# Designing a minibinder against a bacterial nucleotidyltransferase

Target nucleotidyltransferase: MILNTDHLRRCIRTMQSSLTLYEQAESESIDQEVFRNAIVKGYELTQETAFKLLKKALRDFGHGAKKLDATPIKEILRLAATHGLMTLEEVERWFAYRDNRNSTAHDYGEGFAKETLVLLPGFIADVTRLEAMLRERFGEKDDNAQA

Starting binder: LRRRLREEEDEEEEEELSPEMRDMLLDILNGYRNGNGYAWAEAVFKFLDKLDDLLDDDFDDDDDDDDDDDDEIVNAWELFFELLQDLRRERQAA

The two are predicted to dock like this:
């Protein structure tokens, strides 16, 4: 099947820029609070977009769409590893991202947002790698060798 | 078709951004320009709450979403980011 990863790429770019806005904001300012909440939302959105694409990719291995939609996200990640789309080490990191996302969605306190900020550089690297893998294996064939 | 310049915001609301989402982004802009920092933060938090509602609906609604990405959510988030960058530039230019 052919996947379009443009939405995921846009999410990644936007989240990186949200982190920049947060880093430039004055400590304890209203702006910093706004950008911190924007980062948390971008983190949630980027994960959901990535999981939707991963579920679509898993259809190529014989999994039904309705079955995949009913499957918990951590099992989706295990299926991806079973089919060679992720390493077991990646899956373990994605479990942490999913657990942190759930905690942040239910609690907007500074402590949980701070935990997200600690994970964010690793998450950005991992989701960028996932997008590249999905685009390479399931995207439109394109020549991307230019600088 | 799409305009990134602010003077044509009204022409884009019909394509992939609901009138409700457009109004929320305009509230953020107006809160920043006409209010104190508290007003624009409140407008942003309302927008983020709406995104939560859309994400929750997307997960609970399984029949029409299986083959389509939700363009509205991604488009709204990207436009929200563009608005935040524009507001930062306005503050830096002042």
């Amino acid at each position: 099947m052919i996947l379009n990863t443009d939405h995921l790429r846009r999410c990644i770019r936007t989240m990186q820029s949200s982190l920049t806005l947060y880093e430039q904001a004055e400590s304890e300012s209203i702006d910093q609070e706004v950008f911190r909440n924007a980062i948390v939302k971008g983190y949630e959105l980027t994960q959901e977009t990535a999981f939707k694409l991963l579920k679509k990719a898993l259809r190529d291995f014989g999994h039904g769409a309705k079955k995949l939609d009913a499957t918990p996200i951590k099992e989706i990640l295990r299926l991806a590893a079973t089919h060679g789309l992720m390493t077991l080490e990646e899956v373990e990191r994605w479990f942490a991202y999913r657990d942190n996302r759930n905690s942040t969605a239910h609690d907007y306190g500074e402590g949980f947002a701070k935990e997200t900020l600690v994970l964010l550089p690793g998450f950005i690297a991992d989701v960028t790698r996932l997008e590249a893998m999905l685009r390479e294996r399931f995207g439109e064939k394109d020549d991307n060798a230019q600088a | 078709l799409r305009r990134r310049l602010r003077e044509e915001e009204d022409e884009e609301e019909e394509e992939e951004l609901s009138p409700e989402m457009r109004d929320m982004l305009l509230d953020i802009l107006n809160g920043y320009r006409n209010g104190n920092g508290y007003a624009w933060a409140e407008a942003v938090f309302k927008f983020l709450d709406k995104l939560d509602d859309l994400l929750d609906d997307d997960f609970d609604d399984d029949d029409d979403d299986d083959d389509d990405d939700d363009d509205e959510i991604v488009n709204a988030w990207e436009l929200f980011f563009e608005l935040l960058q524009d507001l930062r530039r306005e503050r830096q230019a002042a």

All structures and binding effects described here were computed, and none has been tested by experiment.

1. Given Phe59Ile + Leu84Pro in the binder, the model expected weaker binding than for the starting design, the first incumbent. Phe59 had rested against the target's Glu48, whereas isoleucine found no lasting partner. Pro84 still touched the target's Phe35, but proline lacks a backbone hydrogen-bond donor and may have strained helix 3. Either replacement could have been responsible.

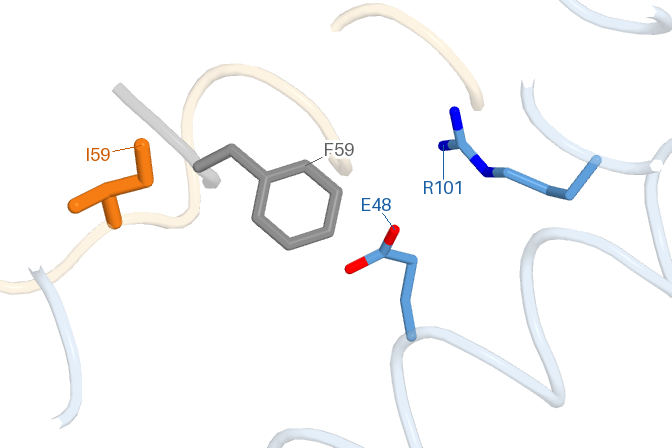
Phe59Ile near Glu48 and Arg101, with the old side chain in gray, the new one in orange and target residues in blue. Dashes in these pictures mark polar contacts in a single prediction; the text follows the consensus of the predictions, so the two can differ.

2. The Phe59Arg + Asp62Gln + Asp70Ser mutant was predicted to perform on a par with the incumbent. Arg59 kept the packing against the target's Glu48 and added a salt bridge, but it also sat near the target's Arg98 and Arg101, so attraction and repulsion may have cancelled. Positions 62 and 70 were marginal before and after.

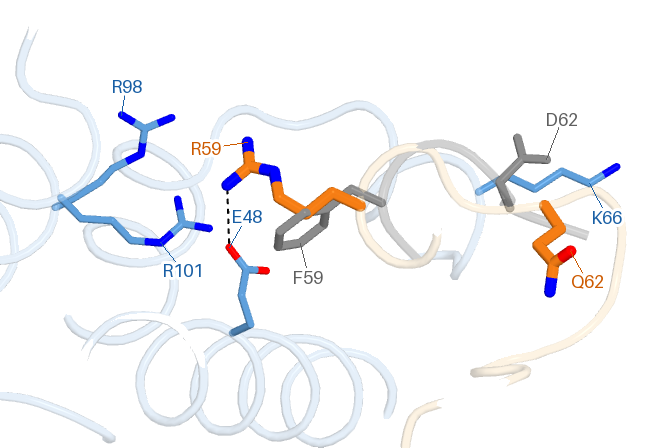
Phe59Arg and Asp62Gln with target Glu48, Lys66, Arg98 and Arg101.

3. With Asp58Ile + Asp68Ile, predicted binding stayed put. Asp58 had only grazed the target's Lys52, Asp68 had no regular partner, and neither isoleucine found one. Hydrophobic side chains presumably offered little where they had nothing to lie against.

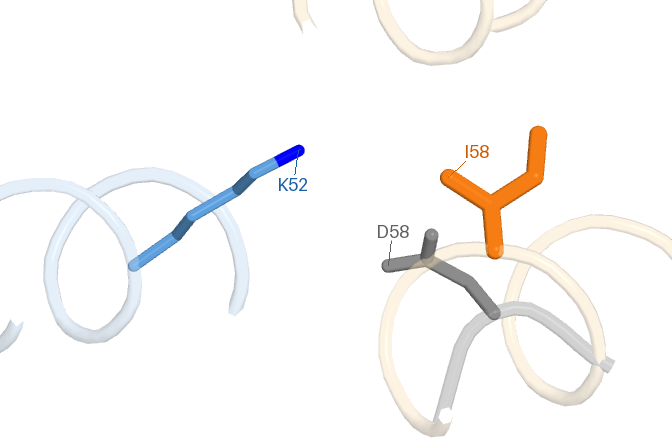
Asp58Ile near target Lys52.

4. The Phe45Glu + Leu48Asn + Asp52Gln mutant was judged a weaker binder than the incumbent by the model. Glu45 gave up phenylalanine's contacts with the target's Val34 and Asn37, Asn48 kept Lys41 but lost Asn37, and Gln52 could not maintain the salt bridge to Lys41. Helix 2 had shed both nonpolar packing and a charge pair, and their separate costs were unclear.

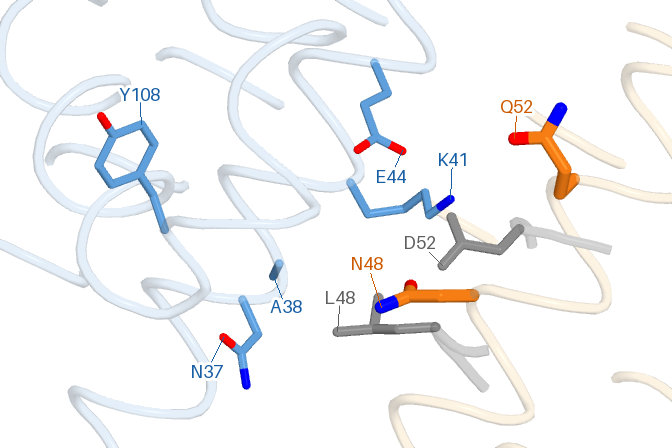
Leu48Asn and Asp52Gln with target Asn37, Ala38, Lys41 and Glu44.

5. For Arg88Phe, the computed call was stronger binding. Arginine had touched the target's Leu21 and hydrogen-bonded to Gln24, while phenylalanine settled against Gln24, Ala25, Asp31 and Phe35. A flat, rigid ring probably covered this partly nonpolar patch better than a flexible, charged chain. This mutant became the incumbent.

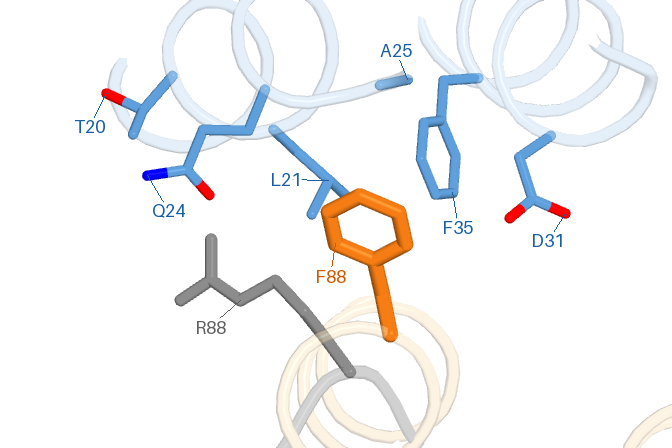
Arg88Phe among target Leu21, Gln24, Ala25, Asp31 and Phe35.

6. Given Trp40Tyr + Leu55Ile, the model expected improved binding. Tryptophan had hydrogen-bonded to the target's Asp31 and touched Val34. Tyrosine gave up that bond but lay against both Ile30 and Val34, while Ile55 preserved leucine's contact with the target's Leu45. Better coverage of the aliphatic pair is a plausible explanation, although neither replacement was tried alone. Both were carried forward.

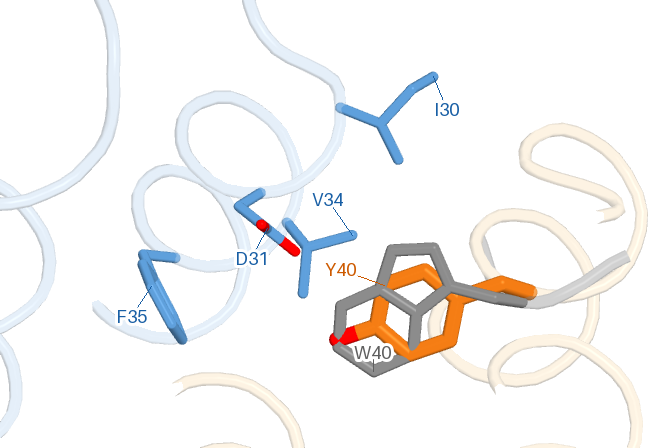
Trp40Tyr with target Ile30, Asp31, Val34 and Phe35.

7. Against the target, Asp64Glu + Asp70Thr + Trp77Thr was predicted to match the incumbent. Trp77 had spanned the target's Thr14, Ala38, Gly42 and Leu45, and threonine retained only Leu45. Thr70 exchanged a salt bridge to the target's Lys52 for a hydrogen bond and also reached His7, while position 64 remained out of contact. The contacts did not readily explain why losing so large a ring was tolerated.

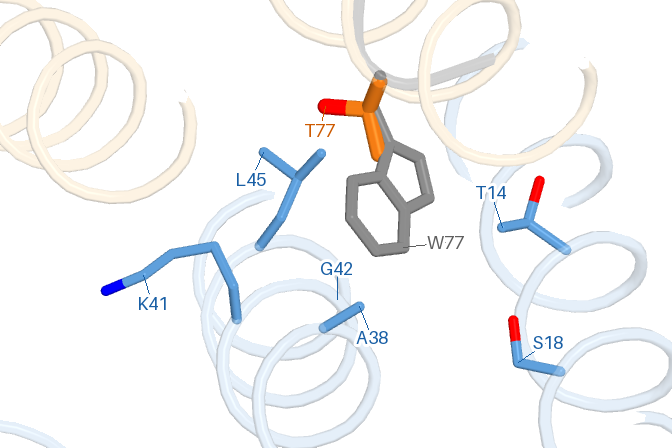
Trp77Thr with target Thr14, Ala38, Gly42 and Leu45.

8. With Asp70Ile + Val74Ile + Arg91Gln, predicted binding went up. Ile74 kept valine's contacts with the target's His7, Arg10 and Cys11, and the longer side chain also reached Leu45. Ile70 packed against His7. Salt bridges were lost from position 70 to the target's Lys52 and from position 91 to its Asp31, suggesting that the added nonpolar packing outweighed them. All three replacements entered the incumbent.

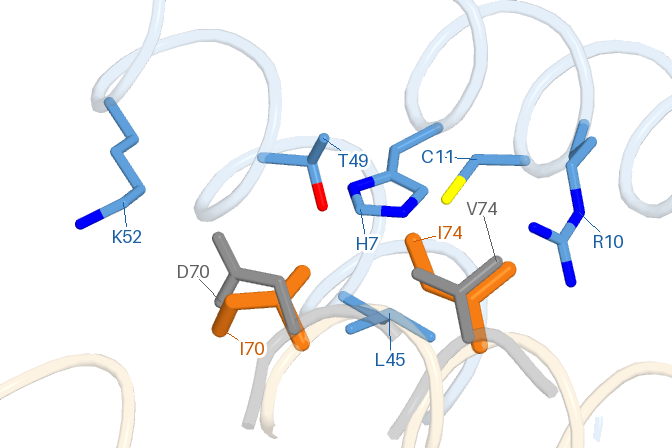
Val74Ile and Asp70Ile with target His7, Arg10, Cys11, Leu45 and Lys52.

9. When Asp62Gly + Phe81Val + Gln91Lys was compared with the incumbent, its modelled binding was judged better. Lys91 restored a salt bridge to the target's Asp31, which glutamine had only brushed. Val81 kept just Thr14 from a target patch that had included Ser17, Ser18 and Leu21, and Gly62 stayed peripheral in its loop. The charge pair may have helped, or the smaller residue may have eased crowding, but neither effect was isolated. All three were retained.

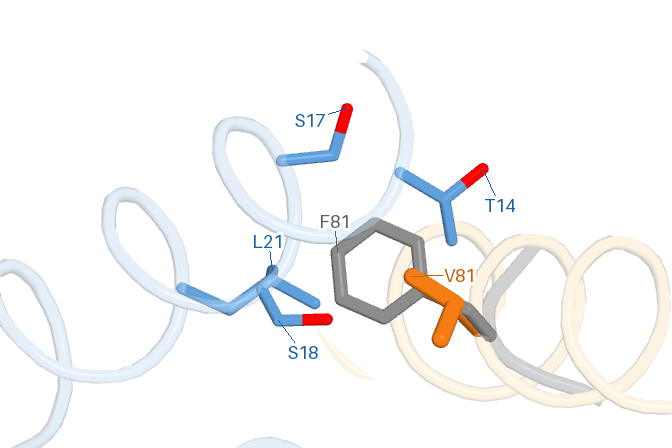
Phe81Val with target Thr14, Ser17, Ser18 and Leu21.

10. For Leu51Ile + Asp67Glu, the prediction was no difference. Ile51 leaned on the target's Lys41 as leucine had. Glu67 preserved the salt bridge to the target's Lys56 and extended to hydrogen-bond with His7. Both replacements conserved the existing chemistry, and the extra bond brought no evident benefit.

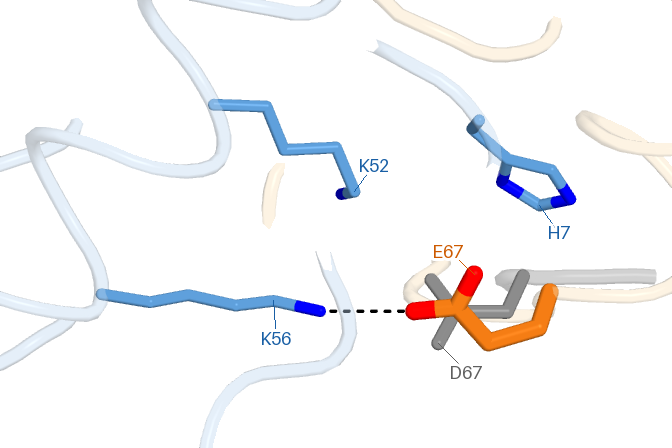
Asp67Glu with target His7, Lys52 and Lys56.

11. Given Ala41Arg, the model expected unaltered binding. Alanine had scarcely reached the target's Ile30 and Val34, whereas arginine packed against Glu33 and formed a salt bridge with it. Such a pair may repay little more than the cost of shedding water and immobilizing a long side chain.

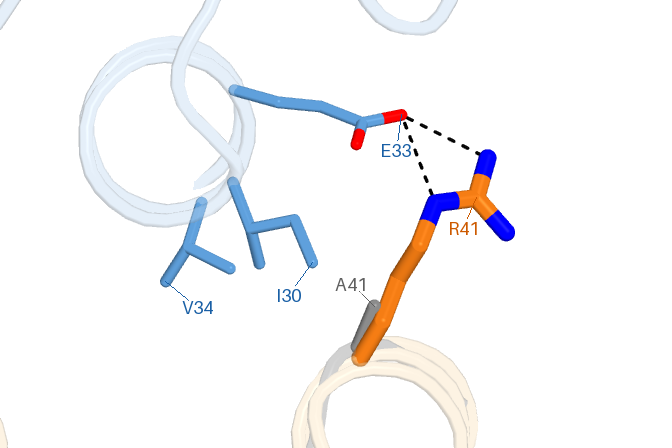
Ala41Arg with target Ile30, Glu33 and Val34.

12. The Tyr40Lys + Phe88Tyr + Lys91Arg mutant was predicted to perform far worse than the incumbent. Lys40 left the target's Ile30 and Val34 for a salt bridge with Asp31, while Arg91 lost the bridge that lysine had made to that same aspartate. Tyr88 kept most of the ring's contacts, dropping the target's Ala25 and hydrogen-bonding to the Gln24 backbone. Lost packing at position 40 was one candidate cause among several.

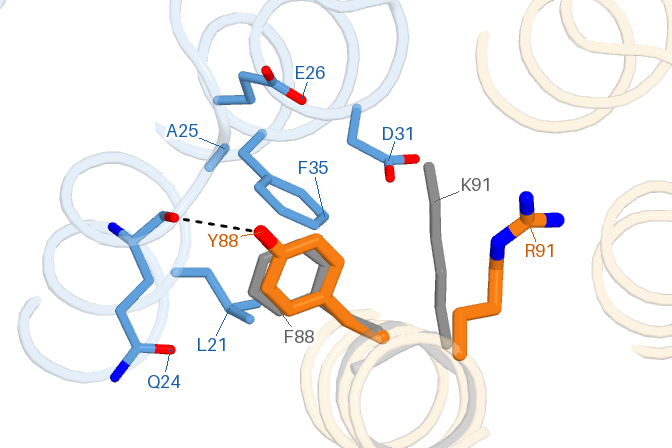
Phe88Tyr and Lys91Arg with target Leu21, Gln24, Ala25, Asp31 and Phe35.

13. With Tyr40Lys alone, predicted binding fell steeply. Lysine again paired with the target's Asp31 and abandoned Ile30 and Val34. This replacement was therefore enough to account for a large loss like that of the previous mutant. Since tryptophan and tyrosine had both served here, the site appeared to need a broad side chain over nonpolar surface, for which a salt bridge was a poor substitute.

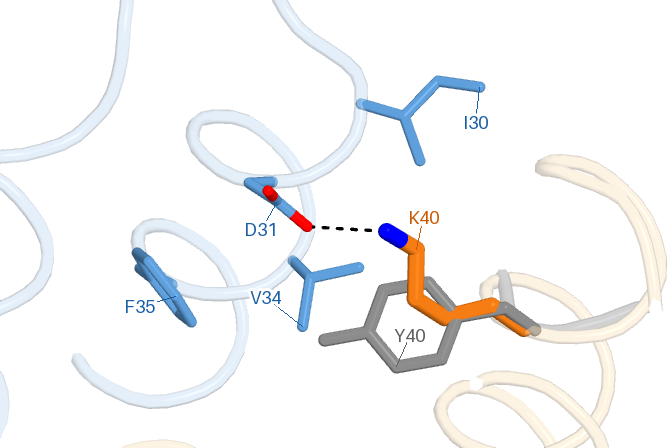
Tyr40Lys with target Ile30, Asp31, Val34 and Phe35.

14. The Asp10Ile mutant was judged equivalent to the incumbent in computed binding. This binder loop position made no persistent contact with the target as either residue, which probably explains why such a sharp change in chemistry mattered so little.

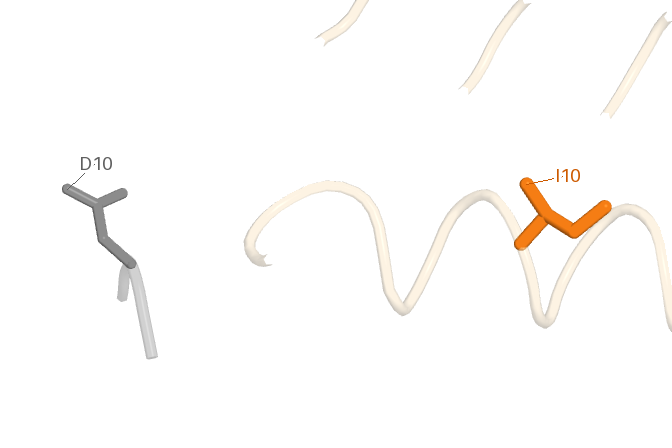
Asp10Ile, with the old binder laid onto the new pose and no target residue near enough to draw.

15. For Tyr32Asp + Asp64Tyr + Ile74Ser, the computed call was weaker binding. Ile74 had touched the target's His7, Arg10, Cys11 and Leu45, but the small, polar serine held only His7. Positions 32 and 64 lost merely glancing contacts with the target's Asp31 and Lys56, respectively. The vacated space at position 74 was the likeliest cause, though it was not tested separately.

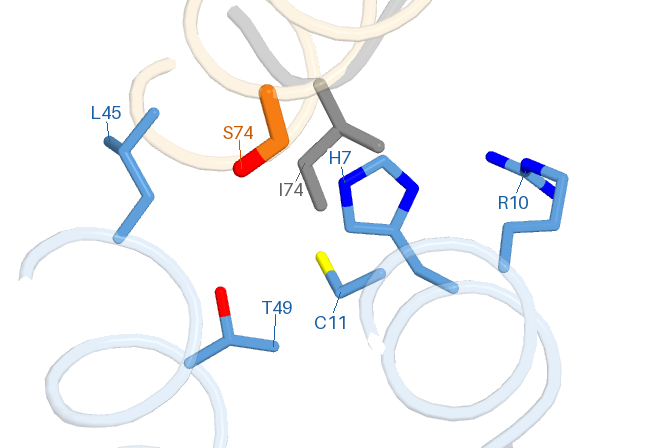
Ile74Ser with target His7, Arg10, Cys11 and Leu45.

16. Given Val44Trp + Trp77Tyr + Glu78His, the model expected diminished binding. Trp44 added the target's Ala38 to its Val34 contact. Tyr77 lost Cys11 and Met15 but gained Lys41 and hydrogen bonds to the target backbone at Ala38 and Gly42. His78 hydrogen-bonded to the target's Thr14 but forfeited salt bridges to Arg10 and Arg13. Because threonine had been tolerated at position 77 in an earlier mutant, the lost charge pairs or the bulk at position 44 may have mattered more than the smaller ring.

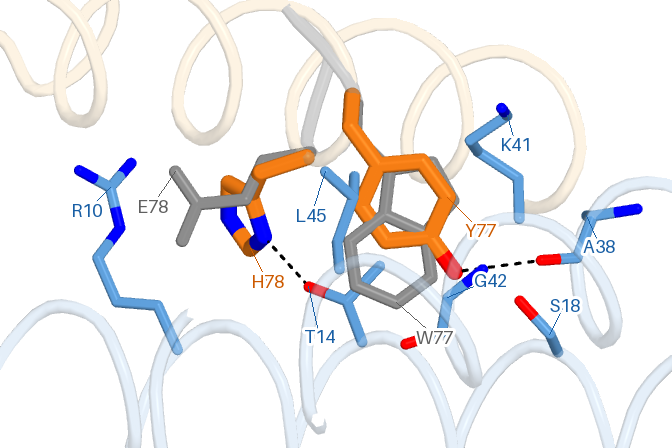
Trp77Tyr and Glu78His with target Arg10, Thr14, Ala38, Gly42 and Leu45.

17. Against the target, Leu48Tyr + Leu51Glu + Ile73Val was predicted to fare far worse than the incumbent. Tyr48 traded packing on the target's Asn37 for a hydrogen bond to its backbone, Glu51 added a salt bridge to Lys41, and Val73 still touched Leu45. However, the binder shifted, and its Tyr40 and Val44 came away from the target's Ile30 and Val34, respectively. The new polar contacts apparently could not make up for the disturbed seating of helix 2.

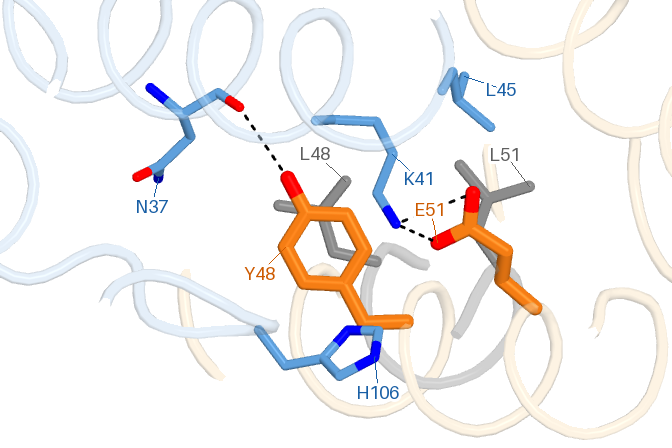
Leu48Tyr and Leu51Glu with target Asn37, Lys41 and Leu45, with the old binder laid onto the new pose.

18. With Ile73Leu, predicted binding held level. Both side chains packed against the target's Leu45, so this contact seemed to accept either branching pattern.

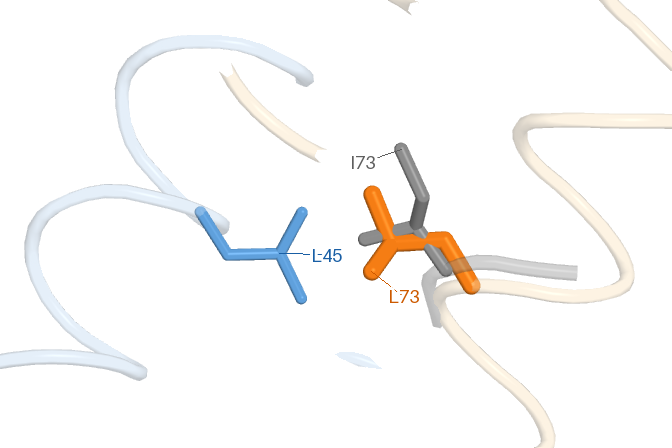
Ile73Leu beside target Leu45.

The best design overall was the ninth mutant, with a confidently modelled interface and far better predicted binding than the start. Its net replacements were Trp40Tyr + Leu55Ile + Asp62Gly + Asp70Ile + Val74Ile + Phe81Val + Arg88Phe + Arg91Lys.

Final binder: LRRRLREEEDEEEEEELSPEMRDMLLDILNGYRNGNGYAYAEAVFKFLDKLDDLIDDDFDDGDDDDDDDIDEIINAWELFVELLQDLFREKQAA

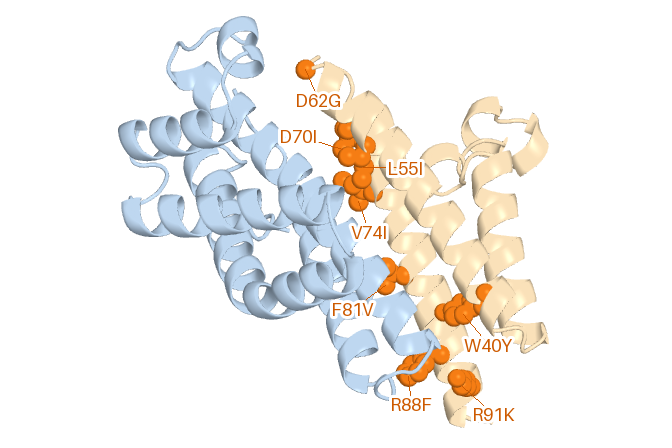
The final complex, with the target in pale blue, the binder in pale orange and side chains that differ from the start as orange spheres.

For this target, the predictions favored nonpolar packing along binder helices 2 and 3. The clearest evidence supported aromatic rings at two binder positions: 40, over the target's Ile30 and Val34, and 88, against its Leu21, Gln24, Ala25 and Phe35. Combined replacements also pointed to isoleucines at binder positions 70 and 74 near the target's His7, and to keeping Phe45, Leu48 and Leu51 along its Val34 to Lys41 stretch. Aliphatic residues at 55 and 73 covered the target's Leu45. Binder Trp77 made broad contacts but appeared replaceable, and valine sufficed at 81.

The favored design also paired binder Asp52, Asp67, Glu78 and Lys91 with the target's Lys41, Lys56, Arg10/Arg13 and Asp31, respectively, although extra polar contacts did not reliably help. Above all, the predictions argued against trading the ring at position 40 for lysine. More tentatively, they discouraged serine at 74, loss of the acid at 78, proline within helix 3, and polar or bulkier residues on the packing face of helix 2.